User: The target is a bacterial DUF1848 domain-containing protein.

Target sequence: MKIISASRRTDIPAFYSKWFLNRIRAGFCHWLNPFSKQVYRVLLQPEDCLAIVFWTRNPKPLLPHLDFLTDRGYYFYFHFTMIGYPKAIESSNPPLSVSIDTFKEISEYLSPDRVQWRYDPIVLSDLTPPSFHLQQFDFLSRNL

Starting minibinder sequence: NDEAVLALLKRVMEEHGDVFKEDKYRAPGEGSASVAELYESIRPIDVPPSASDEEIMRIIRSA

Folding the sequences together gives this model.
């Protein structure tokens, strides 16, 4: 059995949820190893997947499909990236209050130990100095 | 070579009827994954049959 990472490079829940569900329904996908450049066939039936680990800044487009995944017998975890950067740095994220509510919704649906808040990457800029990060980390740690 | 790998992945997408288009709710002008980036994104991690629950959770946290 394998653990499926989806994904550290591309925000599948936010932008490719339809594609991902097509691959789940088909029961397979392909993986391009970025180092070897080899292409592998990856089996995606419930019996092939010990867990699916989602990496996302916005899980909302995937949420309507969680019952489908659960009913088919999949186990899944979320790494939920949340900082609250201004739109000049991250233009595609929901308002921070919406992201906090989404985090709580997933935590209640799955359990607290299946959704992990991540505060990365830490980008230092004129808009996001160290004081910005101290403030945002403190705020989010109190509200999640 | 990178061109041959990309041609193979595009053929695979066409044969499987995959939708490469971005989700319709994404804002215009956001970056989209290349074909290669999308197929890099579903990474399988082998789990030994003998792995303990603690080892499995360690893999999940770093997956």

The structures and outcomes discussed here come from a computational model, so they are plausible predictions that no measurement has verified.

What does L8K/H16N do in the binder's first helix?

Reply: Predicted affinity is higher than for the starting design. Lys8 keeps the old leucine's packing on the target's Val39 and adds a hydrogen bond to the backbone of target Lys37, a pairing that suits its long stem and polar tip. Asn16 lies against target Arg41, whereas the histidine met Arg23 and Phe28. Both changes carry forward, though their effects cannot be separated.

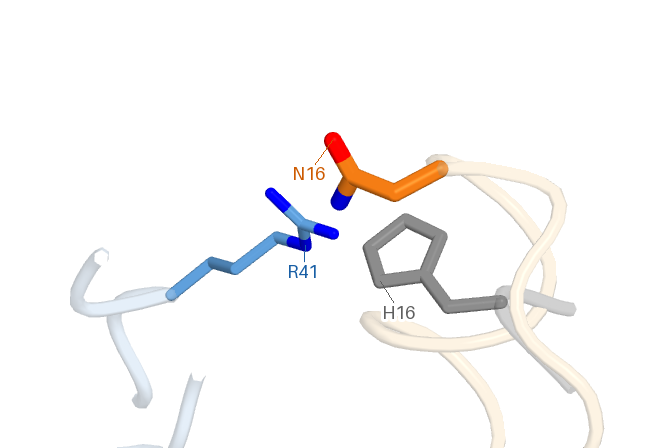
H16N beside target Arg41, with the old binder laid onto the new pose, the old side chain gray, the new one orange and target residues blue. Dashes in these pictures mark polar contacts in a single prediction; the description keeps to bonds found in a majority of the models.

User: What about A27G/L38A/I56F?

Reply: This mutant has much lower predicted affinity than the best design so far. In the binder's long loop, Gly27 loses the target's Tyr16. So does Ala38 in the second helix, although it still meets target Trp19. Phe56 in the third helix packs on target Ile3 as well as Leu50, which apparently cannot make up for stripping nonpolar surface from the aromatic patch.

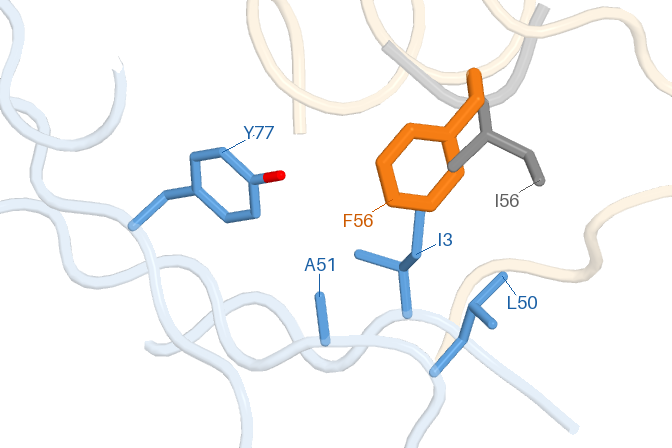
I56F near target Ile3, Leu50, Ala51 and Tyr77.

User: How does L9M/M13A/D46E fare?

Reply: It raises predicted affinity. In the first helix, flexible Met9 keeps the target's His30 and also reaches Val39, while Ala13 gives up most of the old methionine's packing. Glu46, in the binder's strand, loses the salt bridge to target Lys2. The long loop gains contacts with target Tyr16, Trp19 and His30, which may outweigh those losses. This becomes the best design so far.

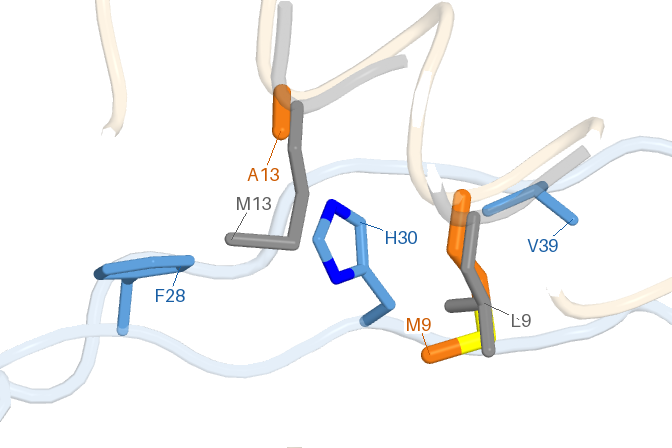
L9M/M13A with target Phe28, His30 and Val39.

User: And N16E/A33I/S41H?

Reply: Predicted affinity falls sharply. Glu16 forms a salt bridge with the target's Arg23, but binder Asp18 loses its own with target Arg41. Ile33 in the loop loses the backbone hydrogen bond to target Tyr16, and His41 in the second helix bonds to target Thr10 but no longer Ser7. The larger side chains may fit poorly where small ones made close hydrogen bonds.

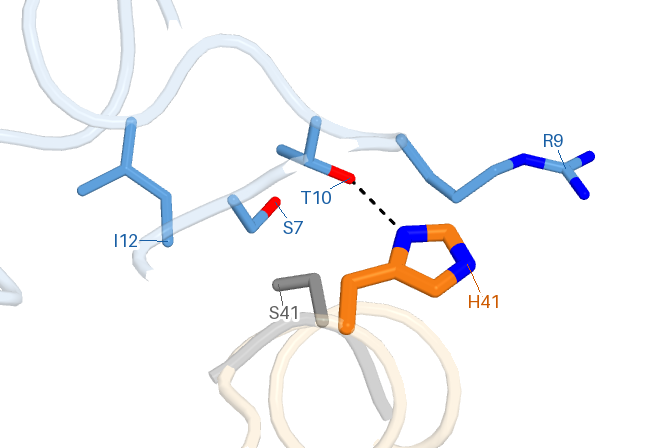
S41H among target Ser7, Arg9, Thr10 and Ile12.

User: What happens with N16R/D18M/E40L?

Reply: Predicted affinity is far lower, and the model finds no reliable placement for the binder, so the new contacts are unknown. Asp18 in the loop had paired with the target's Arg41, and Glu40 in the second helix with its Arg9 and Lys37. Removing both acids while adding an arginine plausibly clashes with this positively charged surface.

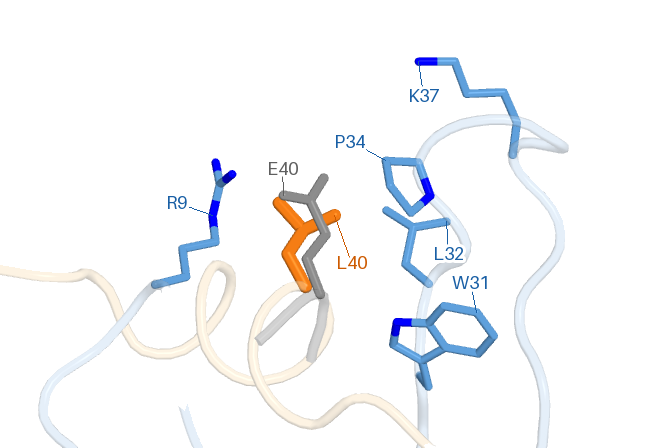
E40L and target Arg9, Trp31, Leu32, Pro34 and Lys37.

User: How about A27N/E30P/E40I?

Reply: The mutant comes out lower in predicted affinity. Asn27 and Pro30 both let go of the target, where Ala27 had packed on its Tyr16 and Trp19, and Glu30 had hydrogen-bonded to the backbone of its Lys18 and Trp19. Ile40 still packs on target Leu32 and Pro34 but cannot form salt bridges. A loosened loop may account for part of the drop.

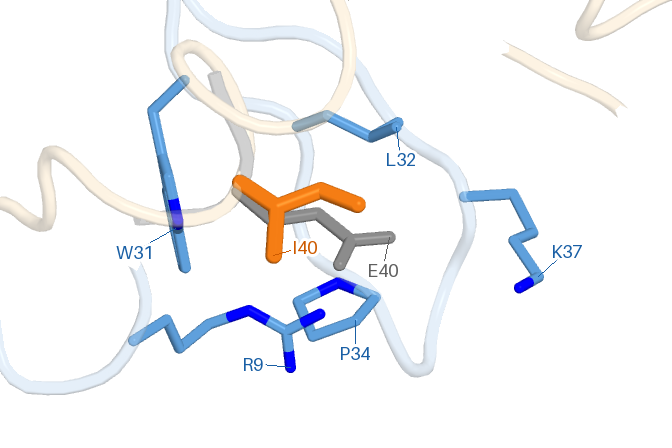
The E40I site, with target Arg9, Leu32, Pro34 and Lys37.

User: What does V19E/P44V do?

Reply: Predicted affinity is essentially unchanged. Glu19, in the loop, only grazes the target's Phe28. In the strand, Val44 keeps target Val42 and trades Trp31 for Lys2 and Ile4, so one small nonpolar residue seems able to replace another. Neither change is kept.

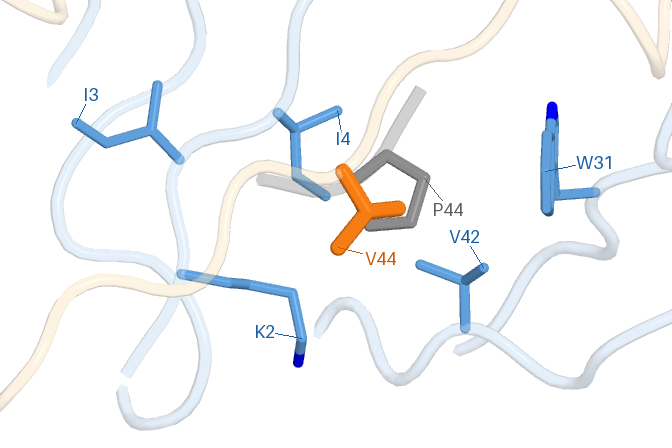
P44V near target Lys2, Ile4, Trp31 and Val42.

User: Next, A13S/E37M?

Reply: Here predicted affinity drops a long way, and the local contacts do little to explain it. Ala13 hardly met the target, and position 37 in the second helix only brushes target Thr10 either way. Binder Lys8 does lose its hold on target Lys37 and Val39. Serine's weaker helix preference or the lost negative charge could contribute.

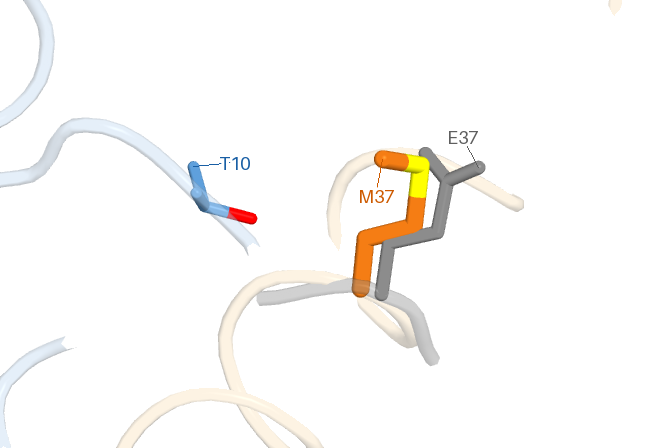
E37M beside target Thr10.

User: How does R26N/Y39F/I56N compare?

Reply: Its predicted affinity is lower. Phe39 preserves the second helix's packing and its backbone bond to the target's Leu32, but lacks the hydroxyl that bonded to target Trp19. Asn26 in the loop makes no lasting contact, and Asn56 sets a polar group against target Leu50. Either the missing hydroxyl or that mismatch might be costly.

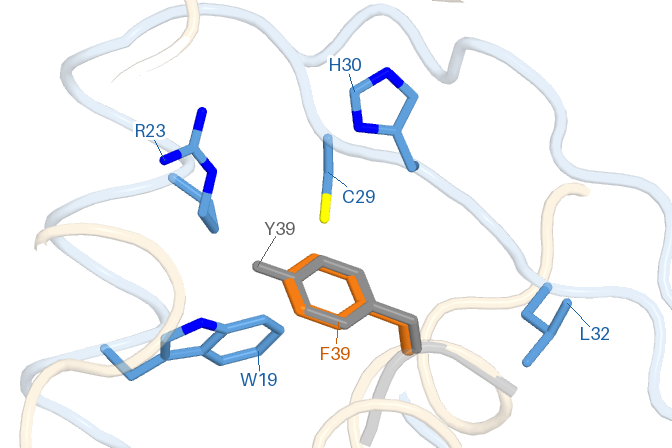
Y39F with target Trp19, Cys29, His30 and Leu32.

User: And A33K/Y39P/R43K?

Reply: Predicted affinity is much lower, with no trustworthy model of the complex. All three original residues made hydrogen bonds through their backbones: Ala33 to the target's Tyr16, Tyr39 to its Leu32, and Arg43, in the strand, to its Ser5. Proline is a natural suspect, since it removes the aromatic ring and the backbone NH and strains helices, but its effect is not isolated.

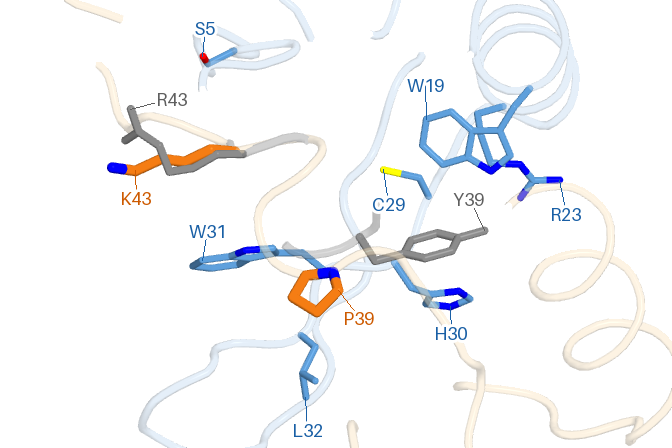
Y39P/R43K with target Ser5, Trp19, Trp31 and Leu32.

User: What about A27L/E37R/E40D?

Reply: A large drop in affinity is predicted. The shorter Asp40 keeps the salt bridge to the target's Arg9 but loses Lys37, Trp31, Leu32 and Pro34. Leu27 holds target Tyr16 but not Trp19. Arg37 remains almost out of contact, though its reversed charge may be unwelcome near the target's basic residues.

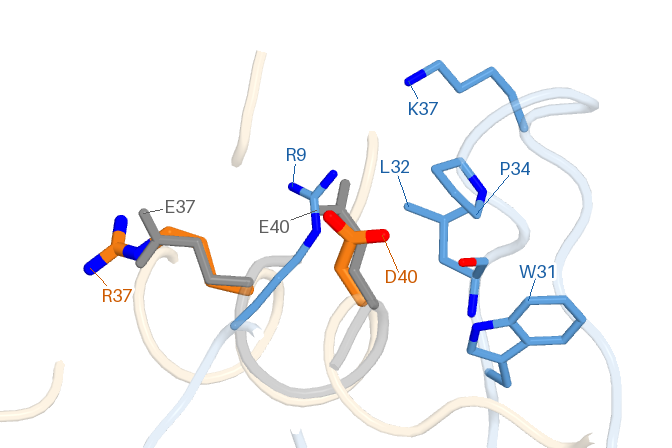
E40D/E37R near target Arg9, Leu32, Pro34 and Lys37.

User: What comes of E30M/G31A in the long loop?

Reply: These changes lower predicted affinity. Met30 packs only on the target's Phe15, and its nonpolar tip cannot accept backbone hydrogen bonds as the carboxylate did. Ala31 makes little contact, like the glycine, but may restrict the loop's shape. Binder Ala27 also slips off target Tyr16 and Trp19.

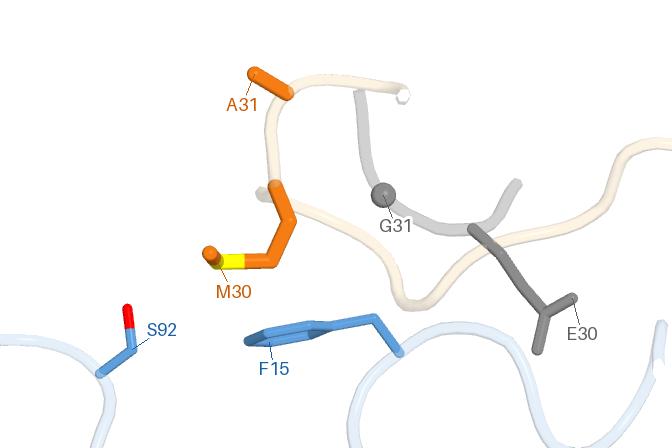
E30M/G31A near target Phe15 and Ser92, with the old binder laid onto the new pose.

User: How does A33T/R43F/R61E do?

Reply: It is far lower in predicted affinity, for reasons the changed sites leave unclear. Thr33 still meets the target's Tyr16, Phe43 keeps the backbone pairing with target Ser5 and packing on Trp31, and Glu61 in the third helix gains a backbone bond to target His79. Binder Ala27 and Glu30 lose contacts, however, so the branched Thr33 may disturb the loop.

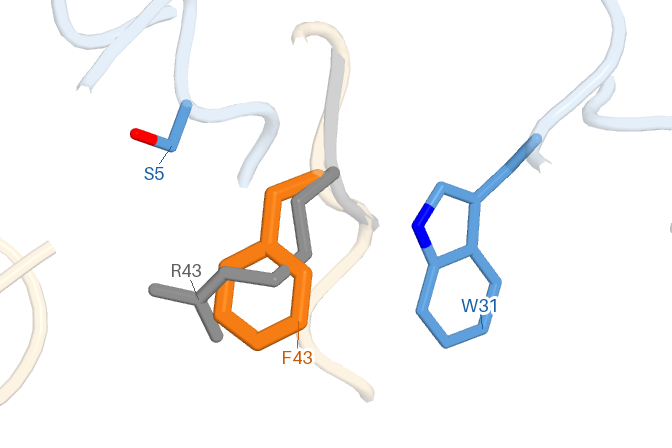
R43F beside target Ser5 and Trp31.

User: And A33L/E40K/S41L?

Reply: Predicted affinity goes down. Lys40 retains only the target's Leu32 and brings a positive charge toward its Arg9 and Lys37. Leu41 trades hydrogen bonds with target Ser7 and Thr10 for packing on Thr10 and Ile12. Leu33 stays on target Tyr16, but binder Ala27 loses contact with that ring, as in other mutants that enlarge position 33.

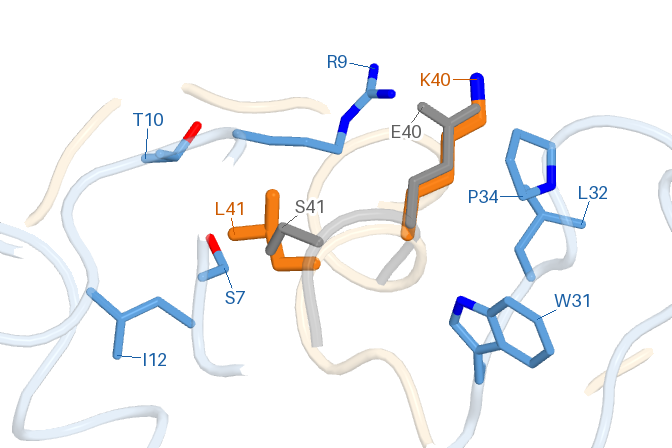
S41L/E40K with target Ser7, Arg9, Thr10, Ile12 and Leu32.

User: What does N16H/A27V give?

Reply: About the same predicted affinity, so the best design so far stays. His16 rests on the target's Arg41 as the asparagine did, hinting that L8K mattered more in the first mutant. Val27 keeps target Trp19 and swaps Tyr16 for Lys18, suggesting that a compact nonpolar side chain is tolerated here.

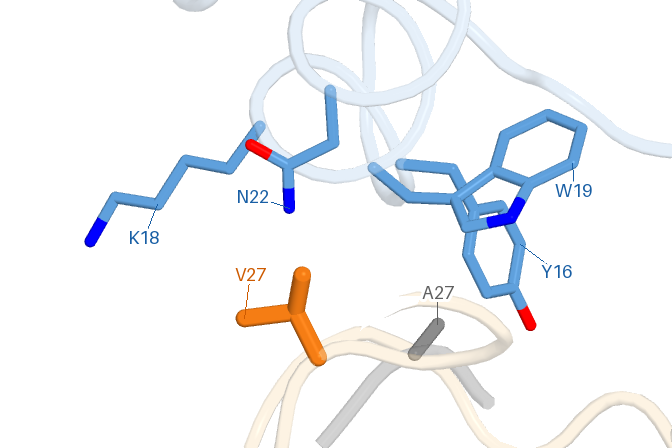
A27V near target Tyr16, Lys18, Trp19 and Asn22.

User: How about K24Q/Y25Q/I45F?

Reply: Predicted affinity is markedly lower. Neither loop glutamine holds the target. Lys24 had little contact to lose, but Tyr25 had packed on target Phe28 and His30. Phe45 keeps the strand's backbone bond to target Ile3 and adds packing on Ser5. Losing the tyrosine ring is one plausible cause, and the first helix's contacts shift too.

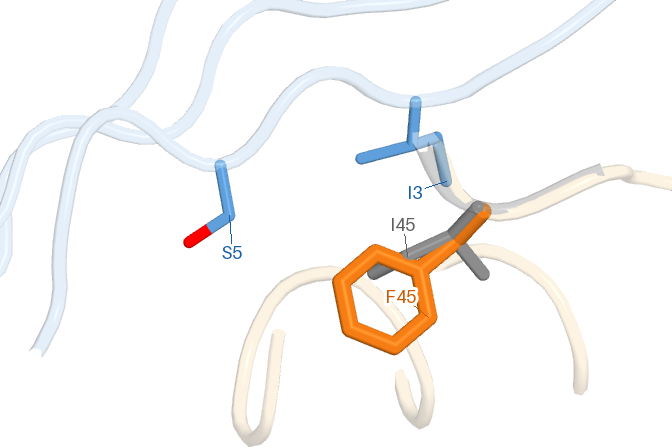
I45F next to target Ile3 and Ser5.

User: What happens with M9I/A13I/A27P?

Reply: The model predicts much lower affinity. Ile9 moves from the target's His30 and Val39 to its Leu32, while Ile13 and Pro27 find no stable contact. Binder Asp18 also loses its salt bridge to target Arg41. Branched side chains may reseat the first helix, and proline may bend the loop away.

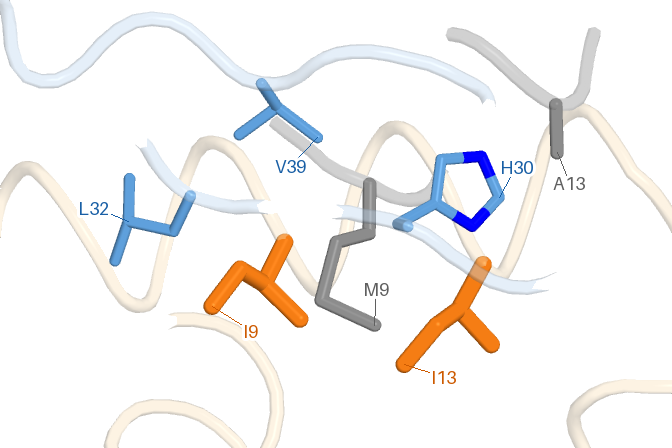
M9I/A13I with target His30, Leu32 and Val39.

User: And A36Y/E40S/I60T?

Reply: Predicted affinity is higher, making this the best design so far. In the second helix, Tyr36 packs on the target's Leu32 and Pro34 and hydrogen-bonds to its Lys37, where alanine scarcely reached. Ser40 gives up the salt bridges but hydrogen-bonds to target Arg9, so the tyrosine may take over part of the glutamate's role. Thr60, in the third helix, keeps only target Tyr77, losing Ile3, Val53 and His79. The gain belongs to the three changes together.

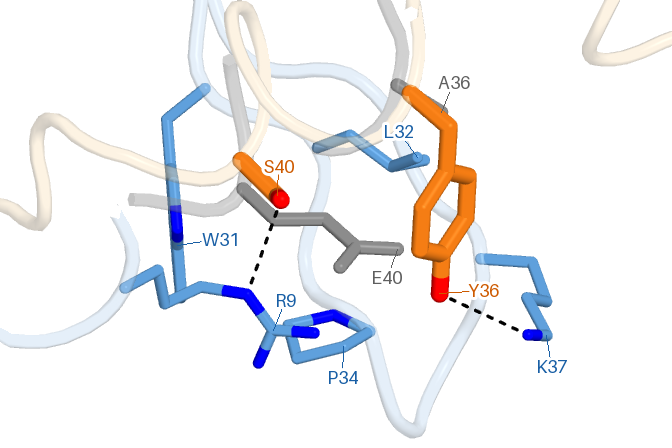
E40S/A36Y with target Arg9, Leu32, Pro34 and Lys37.

User: How does N1E/M9V/T60F fare?

Reply: It has lower predicted affinity than the best design so far. Position 1 stays clear of the target. Phe60 packs on target Ile3, Ala51 and Val53 but leaves Tyr77, and binder Ser41 loses its bond to target Thr10. Val9 shifts from target Val39 to Leu32, as isoleucine did, again suggesting that branching suits this spot poorly.

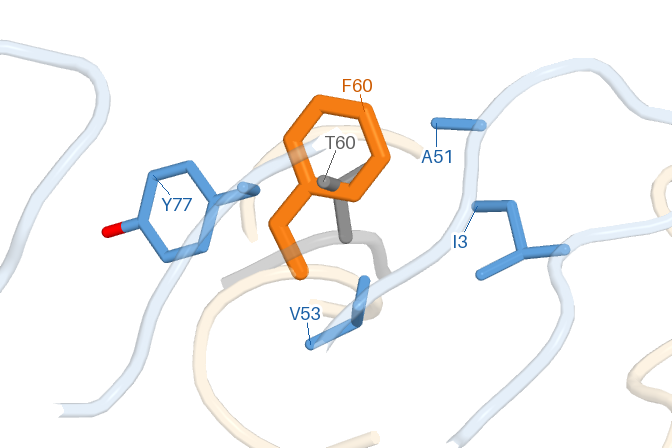
T60F among target Ile3, Ala51, Val53 and Tyr77.

User: Which design is best overall?

Reply: The one carrying L8K/L9M/M13A/H16N/A36Y/E40S/D46E/I60T. Its predicted affinity is far higher than the starting design's, and its interface is modelled with confidence.

Final sequence: NDEAVLAKMKRVAEENGDVFKEDKYRAPGEGSASVYELYSSIRPIEVPPSASDEEIMRITRSA

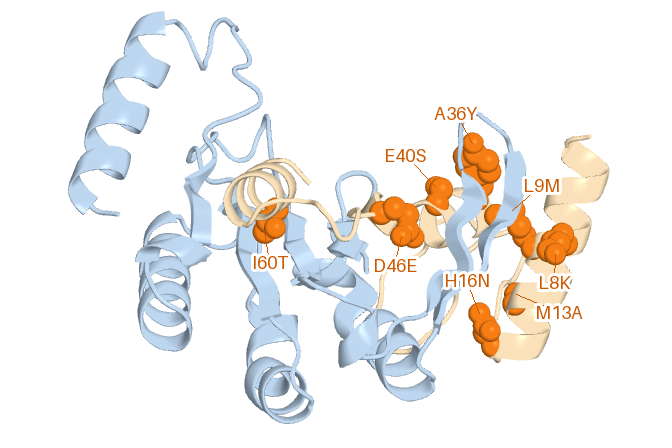
The final complex, with the target pale blue, the binder pale orange and side chains that differ from the start as orange spheres.

User: What does this target want from a binder?

Reply: The predictions favor a strand whose backbone pairs with the target's Ser5 and Ile3 through binder positions 43 and 45. They also favor covering target Tyr16 and Trp19 with aromatic or nonpolar side chains, supplied by binder Tyr25, Ala33, Leu38, Tyr39 and Ile42, while binder Glu30 accepts hydrogen bonds from the nearby target backbone.

Long, unbranched Lys8 and Met9 suit the target's Val39. Binder Tyr36 covers target Leu32 and Pro34 and bonds to Lys37, while small, polar Ser40 and Ser41 bond to target Arg9 and Thr10. Without Tyr36, glutamate at 40 does better than the alternatives tried.

Mutants fare worse when they enlarge binder positions 33 or 41, put branched residues at 9, remove the ring at 25 or the acid at 30, introduce proline at 27, 30 or 39, or add positive charge at 37 or 40. Since the changes come in groups, these patterns are inferences, and the predictions support the combinations more firmly than any single residue.